Antibody mutations against a PPOX class probable F420-dependent enzyme

The target, from Actinomycetes, whose residues appear without a prefix: MTADDRHLAFLAEHRWGVLATVKRDGRPQLSNVGYAYDPAQRLFRVSVTADRAKTRNLLADPRVTLHVSSPDFWSWVAVEGTAELTPVAADPHDATVDELVAYYRGVSGEHEDWDDYRRAMVADRRLVVRFAPTHTYGQLSG

The starting antibody Fv, numbered sequentially along its heavy (H:) and light (L:) chains: VH: QVQLVQSGAEVKKPGASVKVSCKAFGYNIQQGHMHWVRQAPGQGLEWVGWIDGFYGSTRYAQKFQGRVTMTRDTSISTAYMELSRLRSDDTAVYYCARVYDFNGELTASWGQGTMVTVSS VL: DIQMTQSPSSVSASVGDRVTIACQASQYISNYLNWYQQRPGKAPQLLIYKASTLASGVPSRFSGSGSGTDFTLTINSLQPEDFATYYCQQRYSSVKTFGGGTKLEIK

The two are predicted to dock like this:
Amino acid sequence: MTADDRHLAFLAEHRWGVLATVKRDGRPQLSNVGYAYDPAQRLFRVSVTADRAKTRNLLADPRVTLHVSSPDFWSWVAVEGTAELTPVAADPHDATVDELVAYYRGVSGEHEDWDDYRRAMVADRRLVVRFAPTHTYGQLSG
Amino acid sequence: QVQLVQSGAEVKKPGASVKVSCKAFGYNIQQGHMHWVRQAPGQGLEWVGWIDGFYGSTRYAQKFQGRVTMTRDTSISTAYMELSRLRSDDTAVYYCARVYDFNGELTASWGQGTMVTVSS
Amino acid sequence: DIQMTQSPSSVSASVGDRVTIACQASQYISNYLNWYQQRPGKAPQLLIYKASTLASGVPSRFSGSGSGTDFTLTINSLQPEDFATYYCQQRYSSVKTFGGGTKLEIK
């Protein structure tokens, strides 16, 4: 098993991390995010709103890094990628909202009211940031 | 080892408000929904509402619409239910319950309950 | 709202008996039905979800069946600790509802 395979396996077992985006001055902007990783597609997904700083940064510079630590802090992995952004959710049954449903299932499981969730995604002006892993690094204890 | 620990008993006068807290241990409160259920003395279970732990959206039973507000604070892993314009028939034990349906397995964990007594 | 009707409202039985509790929904709920046990003075606990799947740690003497509108909880070989009130709950709609409960008393 390669080091990259072990890093991606670790990321598949977690849901929470720090997303780094690049500001206009080159300084990283960091934020806590929930993410869904699909090992079959090798694709990470993060839900964002259209008017957040991380979204604006990614429109200008699509480079993204996600850092994930184990709860005891002794294991961690960073994954790099180039972000693709979906259109902003515009209709409860559009492709963006379908992808937001898939994201929620991956992070929080089944929603108690999917119809209401879909409407909320449109109202919140949500979209999905996707990226495939291009490079990983980290430290896995044990 | 999901554990839900609720705030202590409350005695309130009619017309007041009460805010019950429910602190979550052993999981990320953003995973799943928190439900609130009450039980008047000698009576059955009555569903009050739920809050989506991840996004904070809510749904309430019709009889509580306009009087109940459910929130959560992810930074301290705590859910809240506030009930306003209290009346004597709001006297009940109020439970929080985490409901989590993931990959076909459903789990439900309950707090110990908080007695709210409304009397003059 | 979906109404949930439990019967009987109470039942007396002896240790070792088989007990069946019924729950009927006012409309179709597929298999989105949970059963809860509440012992005196305690919070409810999940017994069964999706009509027939035992929750973790629940003894095999408990079973559930049904789909659509008619559901049953069965307790085989009743034990003293099974003295409790049992509630069904639908979670088919976004507004959840409980049945009125069935109090199980040991003779």
């Amino acid at each position: 098993m390669t080091a990259d395979d072990r890093h991606l396996a670790f990321l598949a077992e977690h849901r929470w991390g720090v997303l780094a985006t690049v500001k206009r001055d080159g300084r990283p902007q960091l934020s806590n995010v929930g993410y869904a990783y699909d090992p079959a597609q090798r694709l990470f997904r993060v839900s964002v709103t259209a008017d957040r700083a991380k979204t604006r940064n990614l429109l200008a510079d699509p480079r993204v890094t996600l850092h994930v630590s184990s709860p005891d802090f002794w294991s961690w992995v960073a994954v790099e990628g180039t972000a693709e952004l979906t259109p902003v959710a515009a209709d409860p049954h559009d492709a963006t909202v379908d992808e937001l449903v898939a994201y929620y299932r991956g992070v929080s499981g089944e929603h108690e009211d999917w119809d209401d969730y879909r409407r909320a995604m449109v109202a919140d002006r949500r979209l999905v940031v996707r990226f495939a892993p291009t490079h990983t690094y980290g430290q896995l204890s044990g | 080892q999901v554990q839900l620990v609720q705030s202590g008993a409350e005695v309130k006068k009619p017309g007041a408000s009460v805010k019950v807290s429910c602190k979550a241990f052993g999981y990320n409160i953003q995973q799943g929904h928190m439900h609130w259920v009450r039980q008047a003395p000698g009576q059955g279970l009555e569903w009050v509402g739920w809050i989506d732990g991840f996004y904070g959206s809510t749904r309430y039973a019709q009889k509580f619409q306009g009087r109940v507000t459910m929130t959560r604070d992810t930074s301290i892993s705590t859910a809240y239910m506030e009930l306003s314009r209290l009346r004597s028939d709001d006297t009940a034990v109020y439970y929080c319950a985490r409901v989590y349906d993931f990959n076909g397995e459903l789990t439900a964990s309950w707090g110990q309950g908080t007695m709210v007594t409304v009397s003059s | 709202d979906i109404q949930m009707t439990q019967s009987p409202s109470s039942v007396s039985a002896s240790v070792g008996d088989r007990v069946t509790i019924a729950c009927q929904a006012s409309q179709y709920i597929s298999n989105y039905l949970n059963w809860y046990q509440q012992r005196p003075g305690k919070a409810p606990q999940l017994l069964i979800y999706k009509a027939s799947t035992l929750a973790s740690g629940v003894p095999s003497r408990f079973s559930g069946s049904g789909s659509g509108t008619d559901f049953t909880l069965t307790i085989n070989s009743l034990q003293p600790e099974d003295f409790a009130t049992y509630y069904c709950q639908q979670r088919y709609s976004s507004v959840k509802t409980f049945g009125g409960g069935t109090k199980l008393e040991i003779k």

Every structure and effect here comes from computed predictions of the interface, not from measurement.

1. Q: Is the mutant with H:N28→V and H:G32→Y a stronger or weaker binder than the starting design? A: Far weaker, by prediction. In CDR-H1, H:N28 rests against the target's W16 and H:G32 just grazes S108. The mutant cannot be placed reliably on the target. A tyrosine may not fit where glycine sat, though either mutation could be responsible. The start remains the working design.

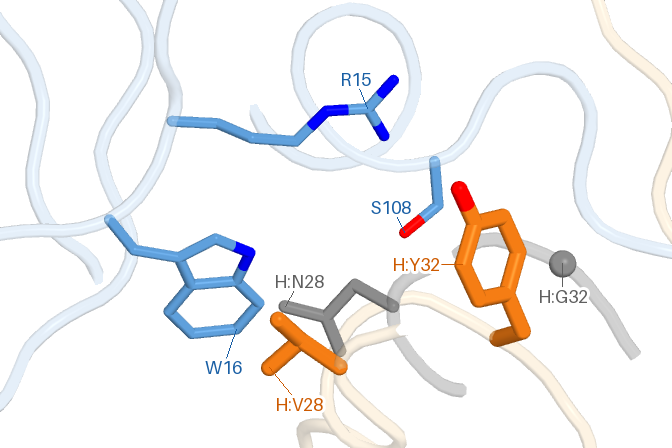
H:G32→Y and H:N28→V near R15, W16 and S108, with old side chains gray, new ones orange and target residues blue. Dashes in these pictures mark polar contacts in a single prediction; the description keeps to bonds found in a majority of the models.

2. Q: True or false: the mutant with H:F54→W and H:D101→Y binds less tightly than the working design. A: True, it is predicted to bind far less tightly. In CDR-H2, H:F54 nestles against target W16, Y103, Y104 and V107. Tryptophan keeps these, reaches R15 and G34, and hydrogen-bonds to Y103. In CDR-H3, H:Y101 still touches E110 but loses the backbone hydrogen bond to it. The antibody shifts, gaining some contacts but breaking the bond from H:H33 to the E112 backbone. Extra bulk may be displacing it.

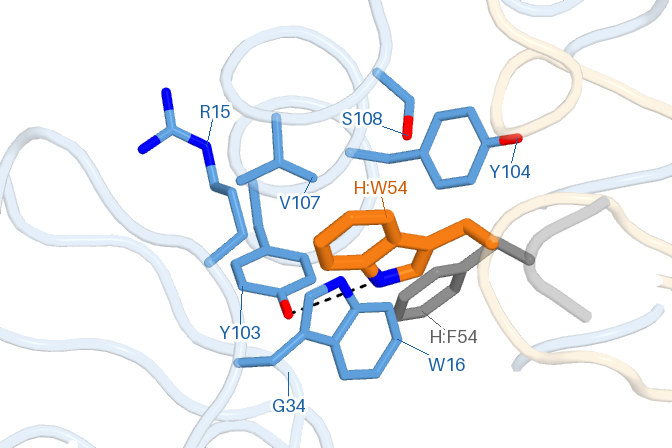
H:F54→W among target residues including W16, Y103, Y104 and V107.

3. Q: Would you expect H:Q31→H with H:D52→L to help this binder engage the target? A: No, the pair is expected to hinder it severely. H:Q31 only brushes the target, whereas H:D52 in CDR-H2 hydrogen-bonds to Y104 and H111. No dependable complex emerges for the mutant. Leucine's side chain cannot form those bonds, making it the likelier culprit.

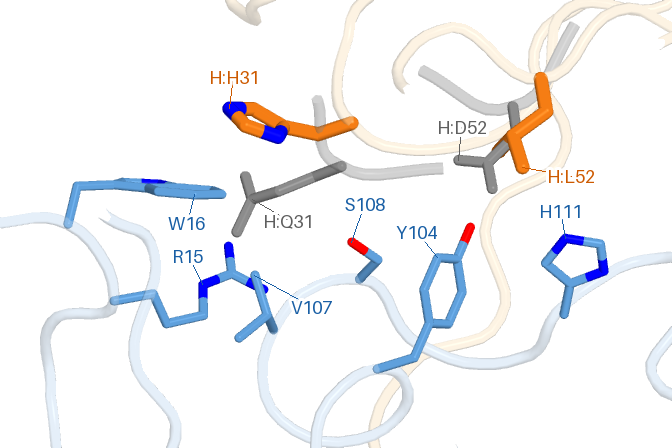
H:D52→L and H:Q31→H with target W16, Y104, S108 and H111.

4. Q: Compared with the working design, does L:S94→D improve binding? A: No, predicted binding declines sharply. This CDR-L3 serine touches and hydrogen-bonds to the target's D113. With aspartate there, the antibody's placement becomes uncertain, plausibly because negative charges would face each other.

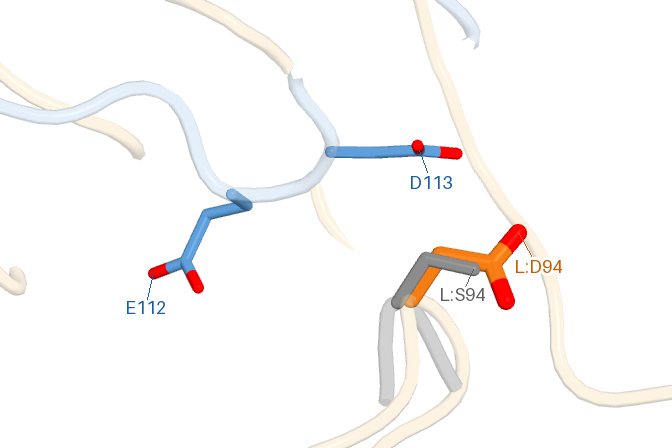
L:S94→D beside target E112 and D113.

5. Q: Quick question: does H:H35→R make the antibody bind better? A: No, computed binding stays about the same. The CDR-H1 histidine touches and hydrogen-bonds to target E112, and arginine makes a salt bridge instead. That looks like an even trade, and the working design keeps histidine.

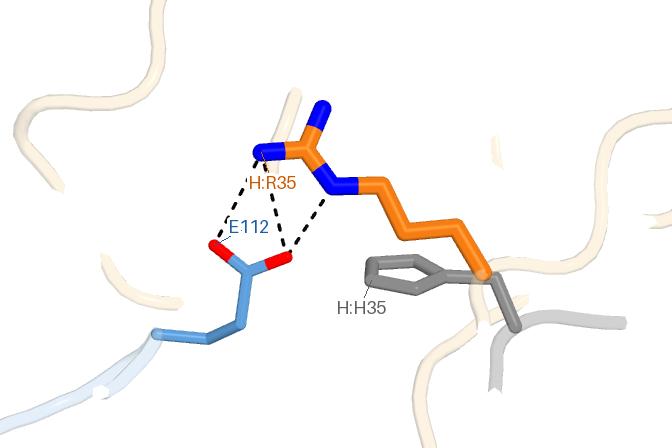
H:H35→R beside target E112.

6. Q: Is the mutant with H:H33→N and H:D52→I stronger or weaker than the working design? A: It is modelled as much weaker. In CDR-H1, H:H33 lies against target H111 and E112 and bonds to the E112 backbone. Asparagine still bonds to E112 but loses H111. Isoleucine touches H111 and E112, without the aspartate's hydrogen bonds to Y104 and H111. H:Q30 and H:W50 also lose contacts, suggesting that the disturbance spreads.

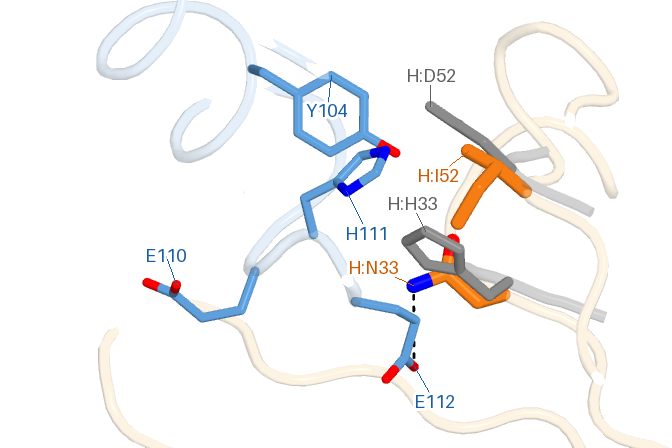
H:H33→N and H:D52→I with target Y104, E110, H111 and E112.

7. Q: True or false: H:F54→L makes the working design bind less tightly. A: False; it is predicted to bind more tightly. Leucine keeps the phenylalanine's contacts with target W16, Y104 and V107 and gives up Y103. A smaller, flexible hydrophobic side chain may settle more easily into this patch, which also fits the tryptophan in mutant 2. H:L54 joins the working design.

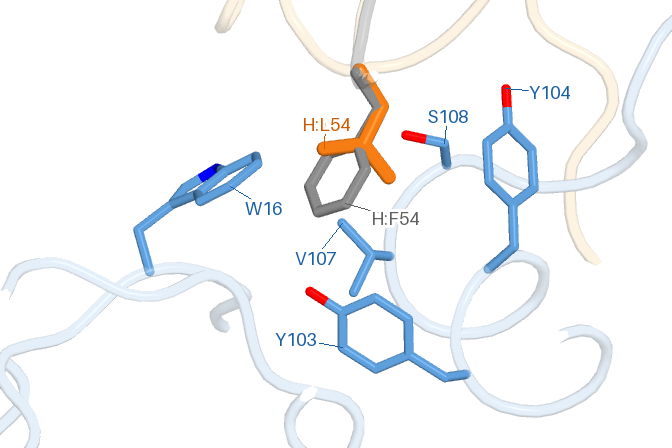
H:F54→L among target W16, Y103, Y104, V107 and S108.

8. Q: Would you expect H:Y55→V with L:S94→D to help engagement? A: No, the prediction is a large setback. H:Y55 in CDR-H2 hydrogen-bonds to target S47 and lies against Y104, Y117, M121 and R126, a spread that valine is probably too short to cover. The mutant has no clear binding position. However, L:S94→D did that alone, so the valine's own cost is unknown.

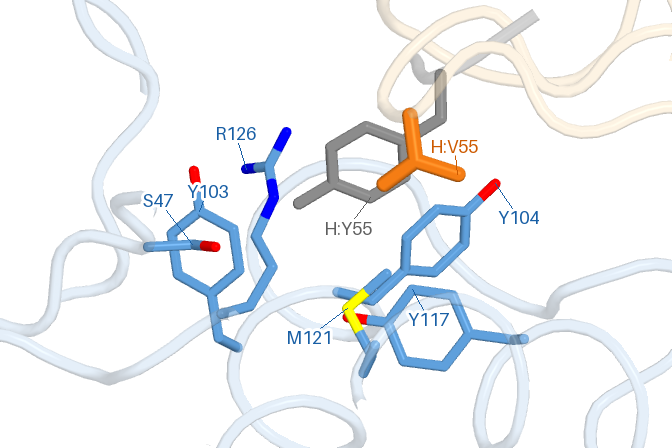
H:Y55→V with target S47, Y104, Y117, M121 and R126.

9. Q: Next to the working design, does the version with H:D52→L and H:Y100→F bind better? A: No, modelled binding falls steeply, and the arrangement of the complex is unresolved. H:Y100 in CDR-H3 leans on target S108, and phenylalanine preserves its ring. Removing the aspartate that bonds to Y104 and H111 is the more drastic change, and the more probable cause.

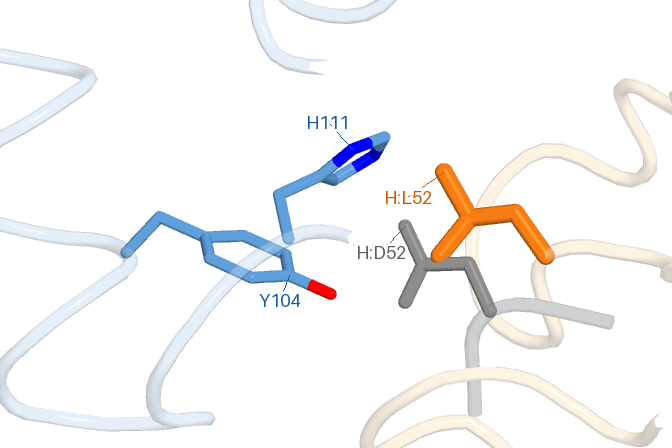
H:D52→L beside target Y104 and H111.

10. Q: Briefly, do H:Q30→Y and H:D52→N improve binding? A: No, predicted binding is worse. In CDR-H1, tyrosine keeps the glutamine's contact with target W16 but loses the backbone hydrogen bond to S108. H:N52 bonds to Y104 but no longer to H111. Elsewhere, CDR-H3 gains contacts with R15 and S108, while H:N28 and H:L54 leave W16 and H:W50 leaves H111. Even asparagine may be an imperfect substitute for aspartate, though the mutations cannot be separated.

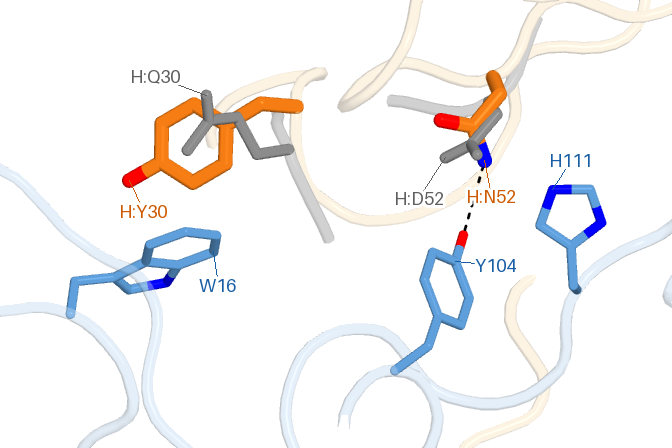
H:D52→N and H:Q30→Y with target W16, Y104 and H111.

11. Q: Do H:F102→Y and L:K96→R give a stronger or weaker binder? A: A far weaker one, as computed. H:F102 in CDR-H3 sits against target R15, G106 and G109, while L:K96 in CDR-L3 forms a salt bridge with E112. Both mutations look conservative, yet no trustworthy complex results. There may be little room for the added hydroxyl or the broader arginine tip, but the contacts cannot settle this.

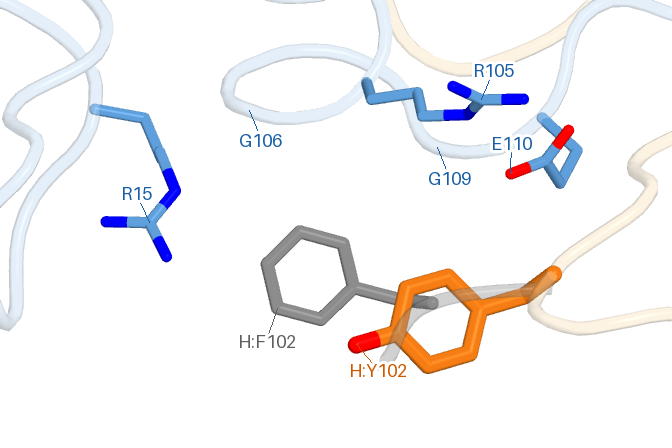
H:F102→Y near target R15, R105, G106, G109 and E110.

12. Q: True or false: the mutant with H:Q30→K and H:Y55→S binds less tightly than the working design. A: True, and by a wide predicted margin. H:Q30 contacts target W16 and S108, and H:Y55 covers the patch around Y117 and M121. Where the mutant sits is uncertain. Losing the tyrosine ring is a plausible cause, although the lysine may contribute.

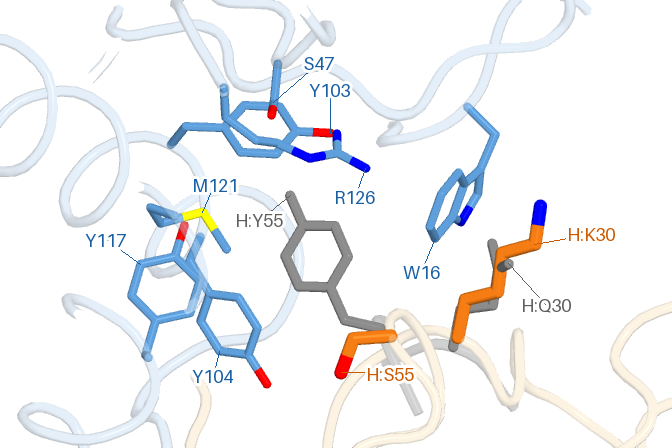
H:Y55→S and H:Q30→K laid onto the earlier design's pose, with target W16, S47, Y104, Y117 and M121.

13. Q: Would you expect H:Q31→E with H:Y100→F to help the binder engage? A: Yes, the pair is predicted to help. In the working design, H:Q31 hydrogen-bonds to the backbone of target V107. Glutamate instead forms a salt bridge with R15, and both touches and hydrogen-bonds to W16. H:F100 rests on S108 as the tyrosine did. The new charge pairing is an appealing explanation, but neither mutation is tested alone. Both enter the working design.

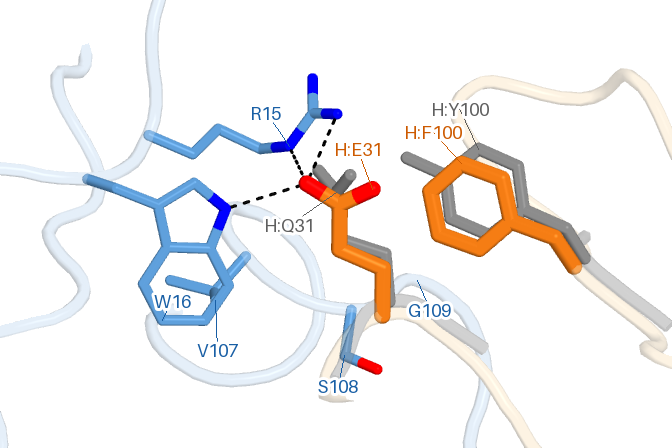
H:Q31→E and H:Y100→F with target R15, W16, V107 and S108.

14. Q: Relative to the working design, is binding improved by H:Q30→N and H:D52→Y? A: No, computed binding drops heavily, with no convincing placement on the target. Asparagine shortens the side chain that meets target W16. Tyrosine puts a large ring where a compact aspartate bonded to Y104 and H111, which may crowd that polar site.

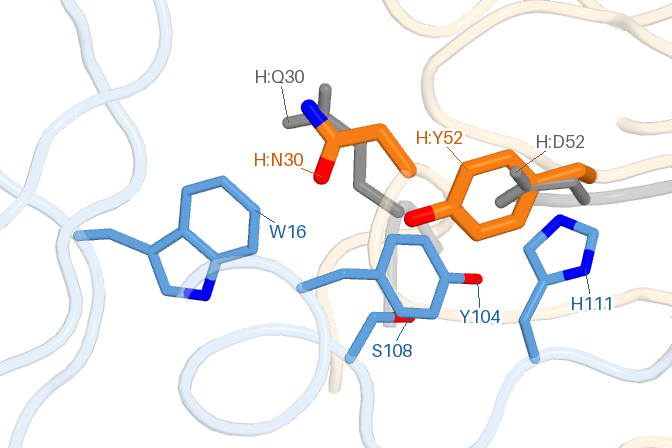
H:D52→Y and H:Q30→N laid onto the earlier design's pose, with target W16, Y104, S108 and H111.

15. Q: Quick check: do L:R91→G and L:S94→N make it bind better? A: No, it is expected to bind much worse. Glycine removes the CDR-L3 arginine's salt bridge to target E112. Asparagine keeps the serine's hydrogen bond to D113 but not its close packing. H:H35 and L:K96 also lose contacts with E112, suggesting that the residues around this glutamate support one another.

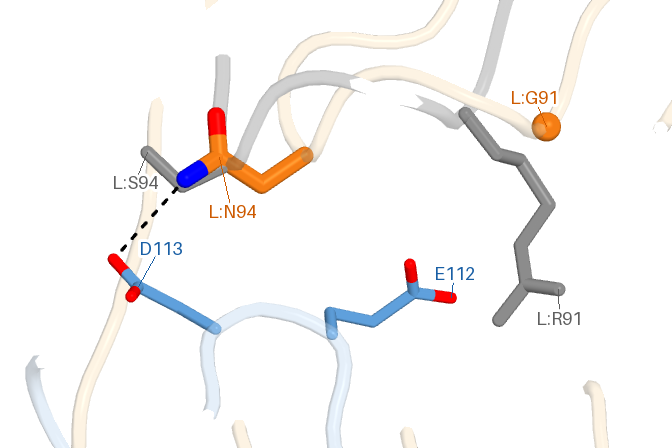
L:S94→N and L:R91→G beside target E112 and D113.

16. Q: Is the mutant with H:A108→V and L:Y32→E a stronger or weaker binder than the working design? A: Stronger, by prediction. Neither position, in CDR-H3 and CDR-L1 respectively, touches the target consistently before or after. Elsewhere, H:R59 loses a salt bridge to D116 and L:K96 loses a hydrogen bond to the E112 backbone, so the contacts do not explain the gain. Both mutations are carried forward.

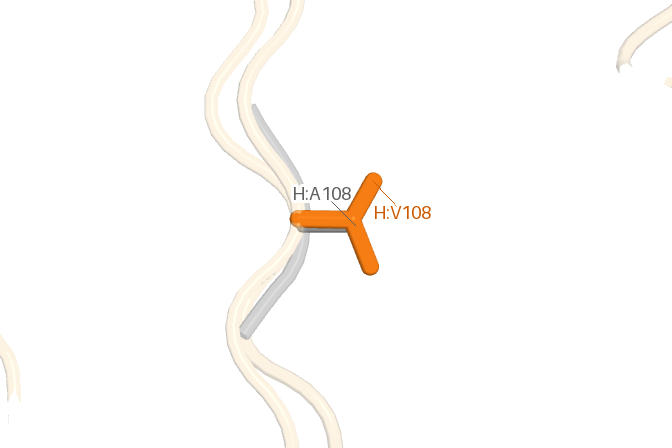
H:A108→V, with no target residue close enough to be drawn.

17. Q: True or false: the L:R91→P mutant binds less tightly than the working design. A: True, its modelled binding is weaker. Arginine pairs with target E112, whereas proline makes no lasting contact. The lost salt bridge probably matters, as it may in mutant 15, and proline could also constrain the loop. The arginine stays.

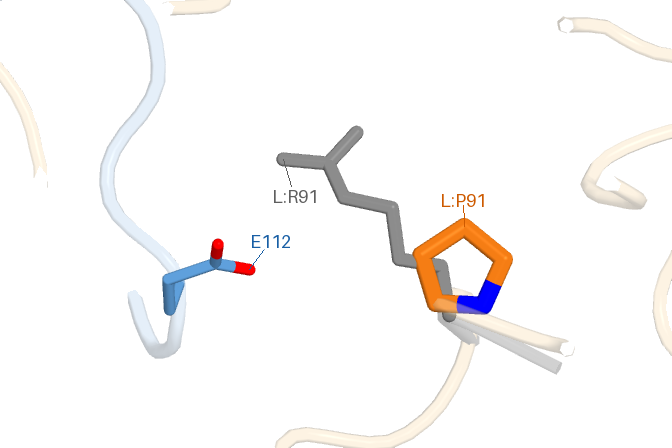
L:R91→P beside target E112.

The best design overall is mutant 16, which carries H:Q31→E, H:F54→L, H:Y100→F, H:A108→V and L:Y32→E. It has a confidently modelled interface and is predicted to bind far better than the start.

Its sequence: VH: QVQLVQSGAEVKKPGASVKVSCKAFGYNIQEGHMHWVRQAPGQGLEWVGWIDGLYGSTRYAQKFQGRVTMTRDTSISTAYMELSRLRSDDTAVYYCARVFDFNGELTVSWGQGTMVTVSS VL: DIQMTQSPSSVSASVGDRVTIACQASQYISNELNWYQQRPGKAPQLLIYKASTLASGVPSRFSGSGSGTDFTLTINSLQPEDFATYYCQQRYSSVKTFGGGTKLEIK

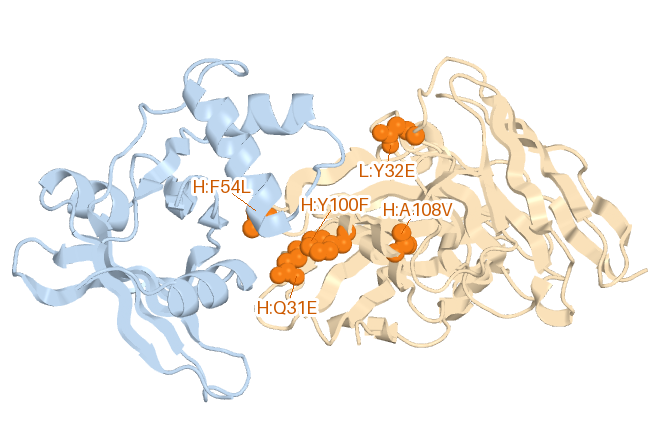
The final complex, with the target pale blue, the binder pale orange and side chains that differ from the start as orange spheres.

So what does this target want from a binder? Around its acidic E112 and D113, the predictions favor positive charges and hydrogen-bond donors. L:R91, L:K96, H:H33 and H:H35 hold E112, with arginine about as good as histidine at H:35. H:R59 and the small, neutral L:S94 meet D113, while the H:W50 ring lies along the same loop.

Near target Y104 and H111, they favor aspartate at H:52 and tyrosine at H:55. Every mutant replacing either fares worse, though each also carries another mutation. The hydrophobic patch of W16, Y104 and V107 prefers leucine to phenylalanine at H:54. Glutamate at H:31, facing R15 and W16, is favored together with phenylalanine at H:100, against S108. H:V108 and L:E32 help as a pair without steady target contact.

The predictions argue against a negative charge facing D113, against giving up the L:R91 salt bridge, and against losing the hydrogen bonds to Y104 and H111. More tentatively, since the evidence comes from paired mutations, they discourage extra bulk at H:32, H:54 and H:102.